The target was CutA, a divalent-cation tolerance protein from Alphaproteobacteria. Its binding site spanned two helices and the adjoining loops.

Target sequence: MSYFLVYVTTSSEYEATNIAEVVVKGRQAACANILGKSTSIYNWEGELKTETETVLLLKTTTEKLDPLIKRLKQIHSYECPCIIALGIQQGNADFLNWIAKEVS

Starting binder, a 90-residue minibinder: DKEERIFDLRLKVRNIAVEYRRSFPGEEEIVRILDEFINSPDITAEEMEENLEELESLIDTLDARQRRRLRRLIRRLSRTYDKLREIMAQ

Predicted structure:
């Protein structure tokens, strides 16, 4: 069983909150953390841009990763949202088992 | 599943509207229309079309910067509207 931390940025805390509620209720993710405001810095059309976004962290398993990403893309306001999955190498075994149970 | 996709697309519409709500300071009519999207969780395709037409009628009232912004908003809402209509017709 492999576990994933899924990193998502959204345009607002409103969006992060309702996405989190949907995917946790739907059991695509076990839980969510919303980290409030972050600063995004990137080049766009030859200019350096600075934007405020909200970071959403989701925890899930290998089996639920594809359904989770599909649902995120369908709800997310951006046309090309940042949705990145990071494999969890190690962790508290009890917590990892809880993740698996919650999305089963 | 058709019902889940409709629910998700309606939520996407609301998320887009919230994203733009603060982008039109002093434009009370645009904000009112955005609030209609935000406050209508069961919005129909007909209601979306009416709201989009109303937004389009306001384009020529704006300066160049705000006009570009409104056109982008309309384009993004129209794409979601088109997907929603397509699913509802199945």
């Amino acid at each position: 069983m492999s576990y994933f931390l899924v990193y998502v940025t959204t345009s607002s805390e409103y969006e992060a909150t309702n996405i989190a509620e949907v995917v946790v209720k739907g059991r695509q993710a076990a839980c969510a953390n919303i980290l409030g405001k972050s600063t995004s810095i990137y080049n766009w059309e030859g200019e350096l841009k600075t934007e405020t976004e909200t970071v959403l962290l989701l925890k899930t398993t290998t089996e639920k990763l594809d359904p989770l990403i599909k649902r995120l893309k369908q709800i997310h306001s951006y046309e090309c949202p940042c949705i990145i999955a990071l494999g969890i190498q190690q962790g508290n075994a009890d917590f990892l088992n809880w993740i698996a149970k919650e999305v089963s | 599943d058709k019902e889940e996709r409709i629910f998700d697309l309606r939520l996407k519409v609301r998320n887009i509207a919230v994203e733009y709500r603060r982008s039109f300071p002093g434009e009370e009519e645009i904000v009112r229309i955005l609030d209609e999207f935000i406050n209508s969780p069961d919005i129909t395709a007909e209601e979306m079309e009416e709201n989009l037409e109303e937004l389009e009628s306001l384009i020529d009232t704006l300066d160049a910067r705000q006009r570009r912004r409104l056109r982008r908003l309309i384009r993004r809402l129209s794409r979601t509207y088109d997907k929603l209509r397509e699913i509802m017709a199945q």

One target helix presented Tyr14, Glu15, Asn18, Ile19 and Val22; the other ran from Arg71 to Ile75, followed by a loop from His76 to Glu79. All structures and outcomes were computed, and experiments might disagree with them. Every substitution was in the binder, and each mutant was built on the baseline, the best design so far.

With Glu4 to Tyr and Leu11 to Ile, binding probably deteriorated sharply. In the binder's first helix, Glu4 had formed a salt bridge with target Arg71, and Leu11 had rested against target Asn18 and Ile75. The mutant had no reliable pose. Lost charge or isoleucine's different branching could have been responsible.

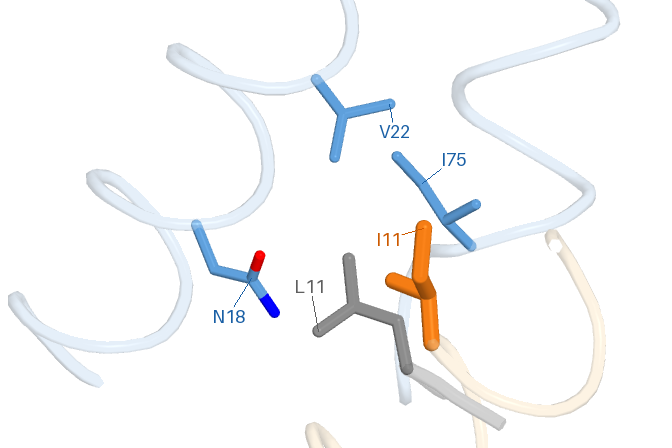
Leu11 to Ile near target Asn18, Val22 and Ile75, with the old side chain gray, the new one orange and target residues blue. The close-ups each come from a single predicted structure, whose polar contacts are dashed; the discussion ignores those that don't recur across predictions.

Computationally, the binder carrying Phe7 to Asp and Arg14 to Gln bound comparably to the baseline, which was kept. Asp7 gave up the ring's contact with target Val22, while position 14 still only grazed target Tyr14. Binder Asn15 gained a hydrogen bond to the target Ile75 backbone. Phe7 appeared dispensable here.

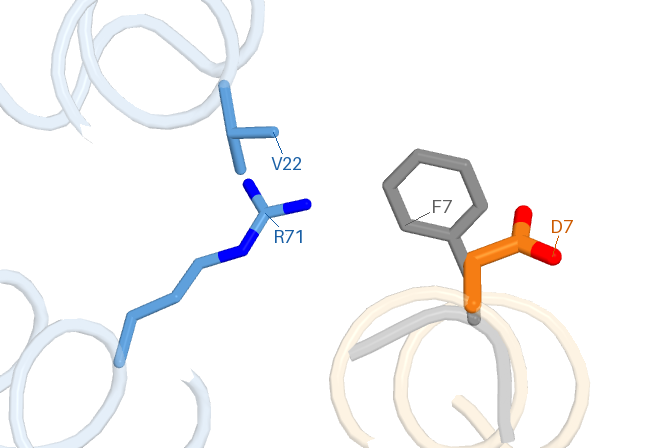
Phe7 to Asp near target Val22 and Arg71.

All told, the mutant with Glu4 to Thr, Lys12 to Arg, Ile16 to Val and Arg79 to Pro was predicted to bind more weakly. Lys12 had lain along target Ile75, His76 and Ser77, with Ile16 also against Ser77. No dependable pose emerged. Salt bridges to target Arg71 and Glu79 were forfeited, and proline may have distorted the binder's fourth helix.

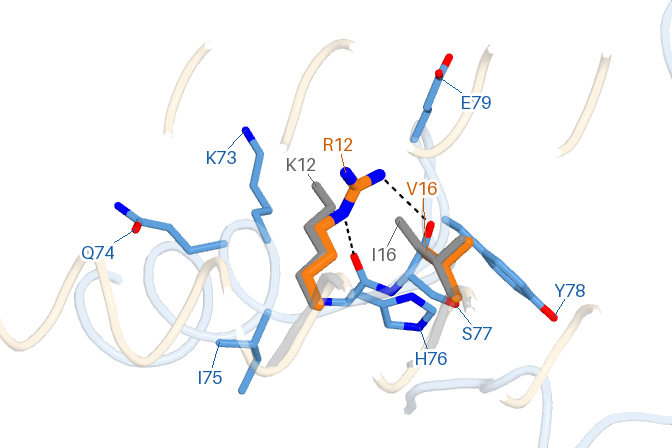
Lys12 to Arg and Ile16 to Val beside target Lys73 through Glu79.

For Leu11 to Phe with Lys12 to Arg, binding probably worsened greatly. Both original residues had met target Ile75, and the mutant could not be placed confidently. Arginine kept the charge, so the added bulk of either replacement seemed a likelier cause.

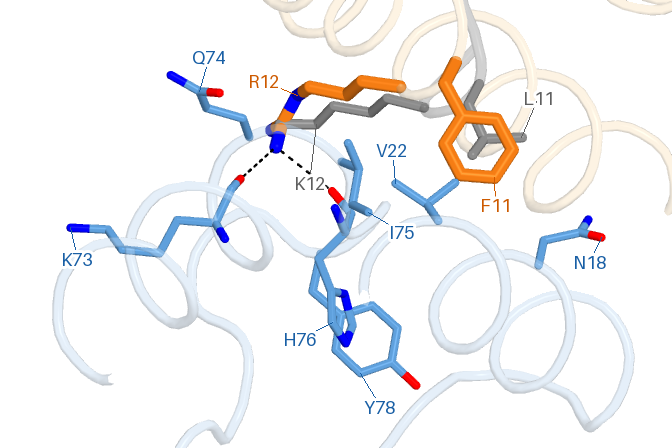
Leu11 to Phe and Lys12 to Arg near target Asn18, Val22, Ile75 and His76.

In the model, Val18 to Gly with Arg79 to Lys compared unfavorably with the baseline, and the pose became uncertain. Glycine removed the side chain that had touched target Tyr14 and may have loosened the first helix. Lysine stayed positive but might have paired less well with target Glu79.

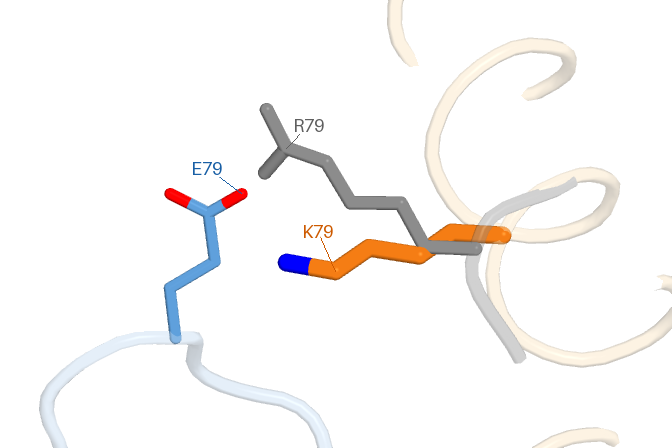
Arg79 to Lys near target Glu79.

Overall, Asp8 to Asn with Arg14 to Met gave far weaker predicted binding. Asp8 had formed a salt bridge with target Arg71, hydrogen-bonded to Gln74 and touched Ile75. No credible pose remained. Since Arg14 had hardly contacted the target and had been replaceable earlier, suspicion fell on the lost charge at position 8.

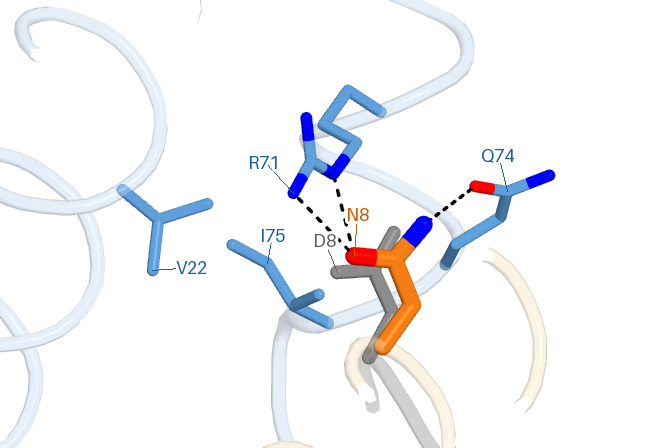
Asp8 to Asn near target Arg71, Gln74 and Ile75.

With Glu4 to Gln and Lys12 to Trp, binding probably fell steeply, and the pose was unresolved. Neutral glutamine could not keep the salt bridge to target Arg71. Tryptophan put a broad, rigid ring where a flexible lysine had followed target Ile75 to Ser77, possibly crowding the loop.

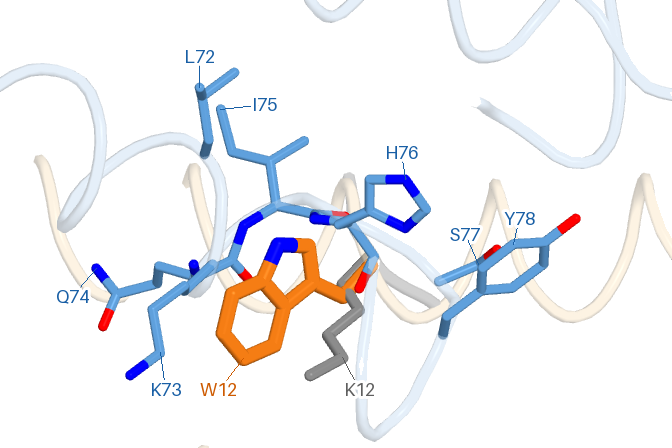
Lys12 to Trp, laid onto the earlier design's pose, beside target Leu72 through Tyr78.

Computationally, the binder carrying Glu19 to Asn and Thr80 to Val compared favorably and became the baseline. Asn19 stayed against target Ser11 but lost the hydrogen bond to Ser77; position 80 had no lasting contact before or after. Binder Lys12 and Asn15 gained hydrogen bonds to the backbone of target His76 and Ile75, respectively, and binder Arg76 settled against target Glu79. Meanwhile, Asp8 lost its bond to target Gln74, and Lys12 left target Ser77. Shedding a negative charge may have suited a site bearing Glu15 and Glu79.

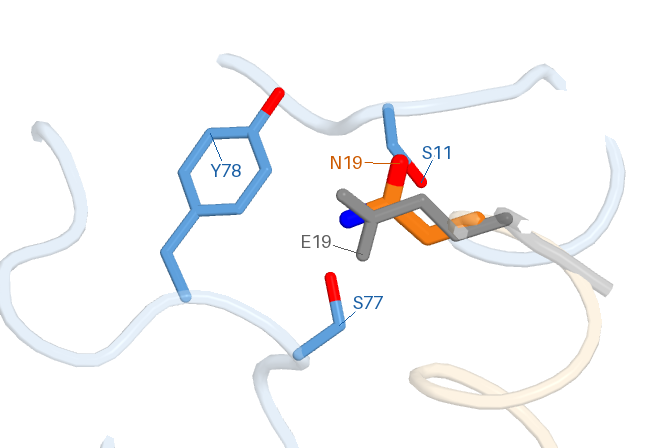
Glu19 to Asn near target Ser11, Ser77 and Tyr78.

All told, Leu11 to Phe with Arg72 to Lys was predicted to bind much more weakly, without a trustworthy pose. Arg72, in the fourth helix, had only brushed target Trp44 and Glu45. A second poor result with Phe11 suggested that its ring fitted badly against target Asn18 and Ile75.

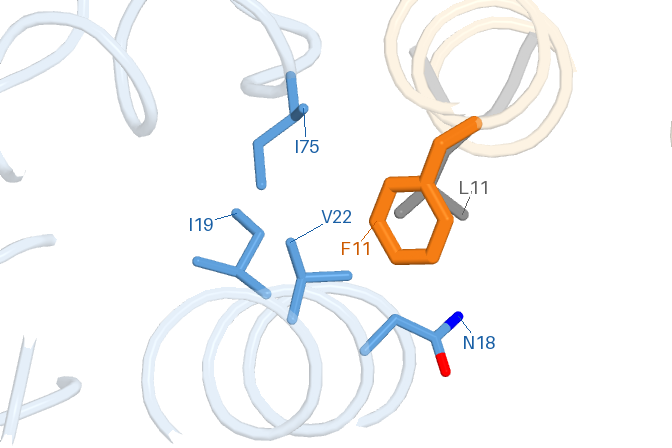
Leu11 to Phe near target Asn18, Ile19, Val22 and Ile75.

For Asn15 to Leu with Gln66 to Lys, binding probably improved, and this mutant became the baseline. Asn15 had hydrogen-bonded to target Asn18 and the Ile75 backbone. Leucine instead nestled against target Tyr14, Glu15 and Ile19, and binder Asp8 recovered its bond to target Gln74. Position 66 made no persistent contact, so burial of nonpolar surface by Leu15 was the likelier, though unisolated, explanation.

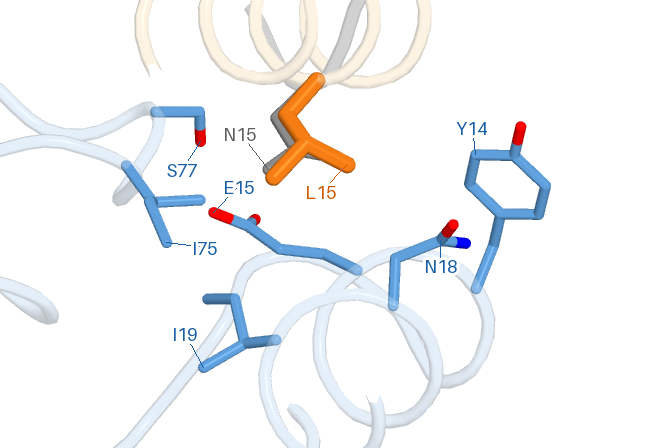
Asn15 to Leu near target Tyr14, Glu15, Asn18 and Ile19.

In the model, Asp8 to Leu with Leu15 to Lys bound far less well than the baseline and found no convincing pose. Leu8 could offer neither a salt bridge to target Arg71 nor a hydrogen bond to Gln74. Lys15 brought charge to the patch around target Ile19, where burying it would presumably be costly.

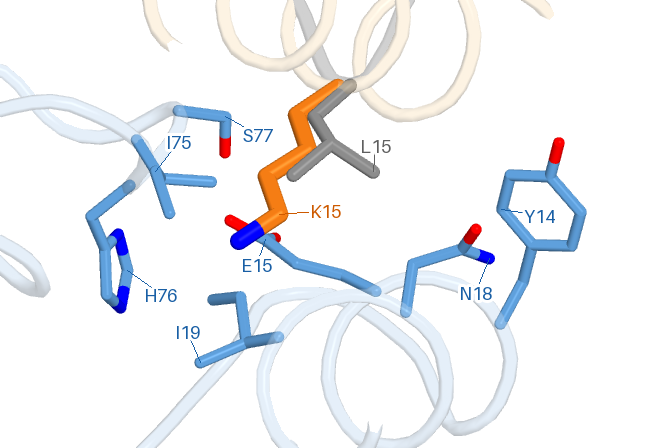
Leu15 to Lys, laid onto the earlier design's pose, near target Tyr14, Glu15 and Ile19.

Overall, Phe7 to Trp, Asp8 to Gln, Ile16 to Asn and Arg76 to Leu greatly weakened predicted binding. Arg76 had hydrogen-bonded to the target Ser77 backbone and paired with Glu79, which leucine could not do. Asp8's charge was also gone, and the residues touching target Val22 and Ser77 were altered. With no secure pose, these effects could not be separated.

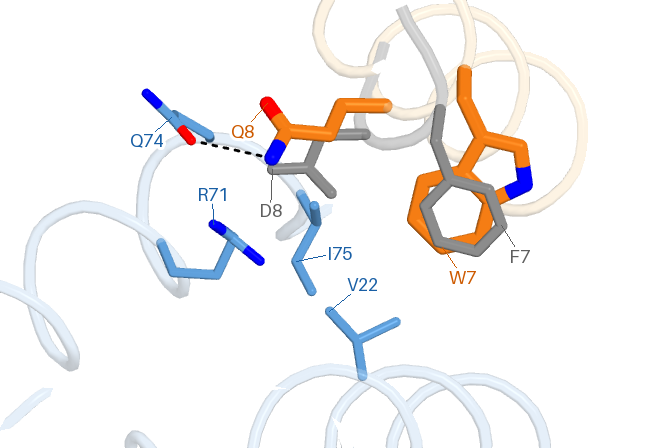
Phe7 to Trp and Asp8 to Gln near target Val22, Arg71, Gln74 and Ile75.

With Leu9 to Asn, Val18 to Ala, Ala45 to Leu and Lys83 to Ala, binding probably strengthened, and all were carried forward. Leu9 had made no stable contact, whereas Asn9 hydrogen-bonded to target Gln74, which binder Asp8 released. Binder Lys12 gained a bond to the Gln74 backbone. Ala18 still touched target Tyr14, and alanine favors helices more than valine does. Positions 45 and 83 stayed out of contact. No single substitution could be credited.

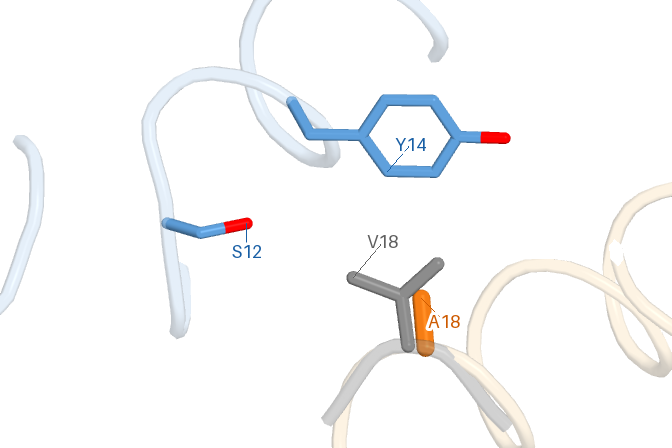
Val18 to Ala near target Ser12 and Tyr14.

Computationally, the binder carrying Phe7 to Ile, Asp8 to Gln, Ile16 to Gln and Asn19 to Tyr compared very unfavorably with the baseline. Its pose was indeterminate. In the baseline, Phe7 touched target Val22, Asp8 paired with Arg71, Ile16 leaned on Ser77, and Asn19 now hydrogen-bonded to Ser77. Losing the salt bridge or crowding the loop with tyrosine could have contributed.

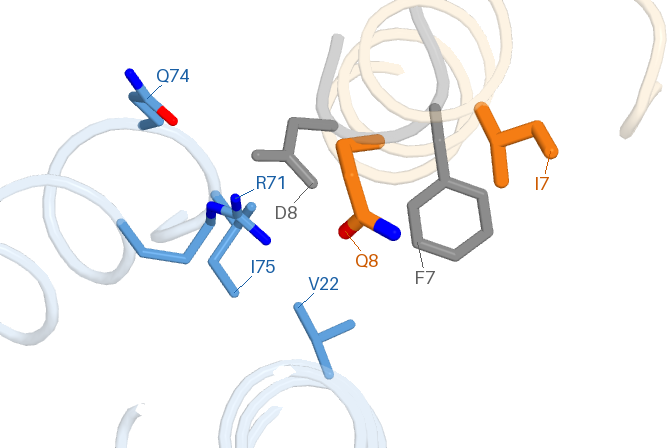
Phe7 to Ile and Asp8 to Gln near target Val22, Arg71, Gln74 and Ile75.

All told, Phe7 to Trp with Arg76 to Phe was predicted to bind more weakly. Trp7 merely skimmed target Val22 and Arg71. Phe76 lay against target Ser77, Tyr78 and Glu79 but lacked arginine's backbone hydrogen bond and salt bridge. Binder Arg79 picked up a salt bridge to target Glu79, apparently not enough to compensate.

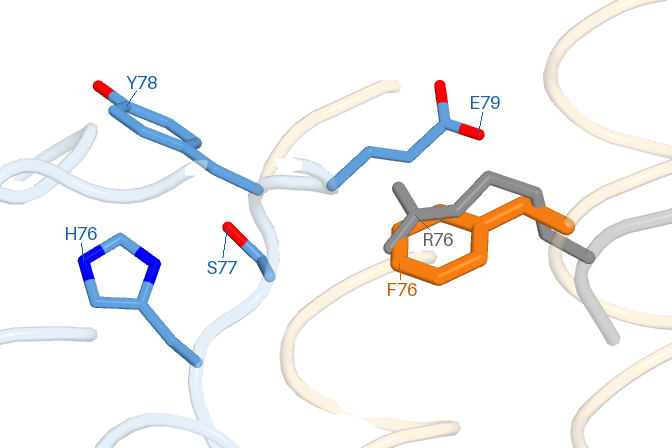
Arg76 to Phe beside target His76 through Glu79.

For Phe7 to Leu, Asp8 to Thr, Ala18 to Met and Arg72 to Gln, binding probably deteriorated severely. Leu7 lost target Val22, Thr8 reduced the Arg71 salt bridge to a hydrogen bond, and Gln72 dropped the salt bridge that Arg72 by then made with target Glu79. Met18 still touched target Tyr14. Binder Arg22 gained a bond to the target Thr52 backbone, but binder Glu4, Asn9 and Lys12 lost contacts with target Arg71, Gln74 and Lys73, respectively, suggesting that the first helix had shifted.

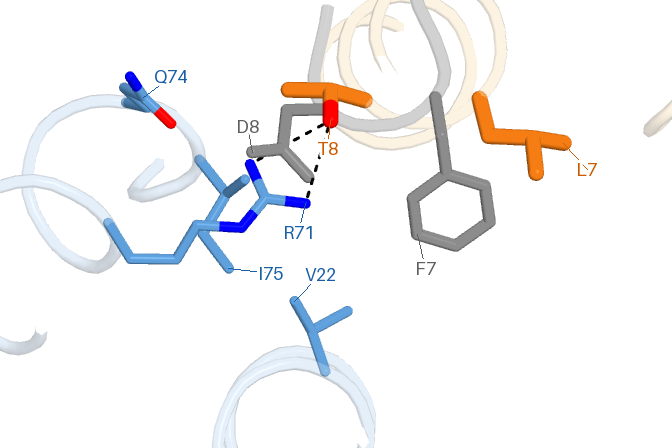
Phe7 to Leu and Asp8 to Thr near target Val22, Arg71, Gln74 and Ile75.

The best design combined Leu9 to Asn, Asn15 to Leu, Val18 to Ala, Glu19 to Asn, Ala45 to Leu, Gln66 to Lys, Thr80 to Val and Lys83 to Ala. It was predicted to bind far better than the start, with a confidently modelled interface.

Final sequence: DKEERIFDNRLKVRLIAANYRRSFPGEEEIVRILDEFINSPDITLEEMEENLEELESLIDTLDARKRRRLRRLIRRLSRVYDALREIMAQ

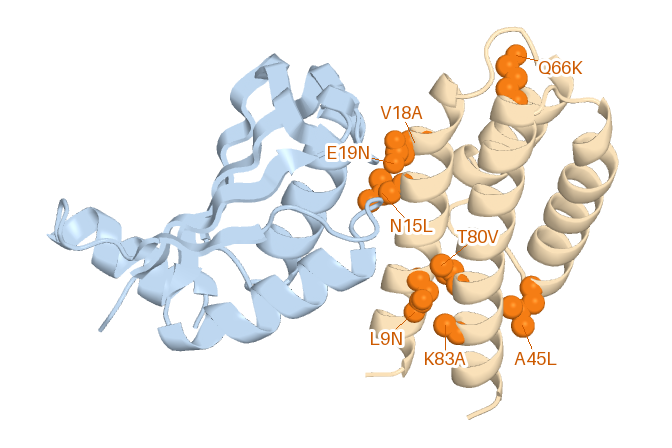
The whole final complex, with the target pale blue, the binder pale orange and side chains differing from the start as orange spheres.

Although no substitution was tested alone, the predictions favored a first helix with acidic Glu4 and Asp8 facing target Arg71, and a leucine core: Leu11 against target Asn18, Val22 and Ile75, and Leu15 against target Tyr14 and Ile19. They favored slender Lys12 bonding to the backbone of target Lys73, Gln74 and His76, small Ala18 beside target Tyr14, and Ile16 against target Ser77. Neutral, polar Asn9 and Asn19 suited target Gln74 and Ser77, while Arg72 and Arg76 in the fourth helix supplied positive charge to target Glu79. The changes to avoid were those that accompanied weaker predicted binding: removing charge at binder positions 4, 8 or 76, reshaping Leu11, enlarging Lys12, charging position 15, or putting glycine or proline into the contacting helices.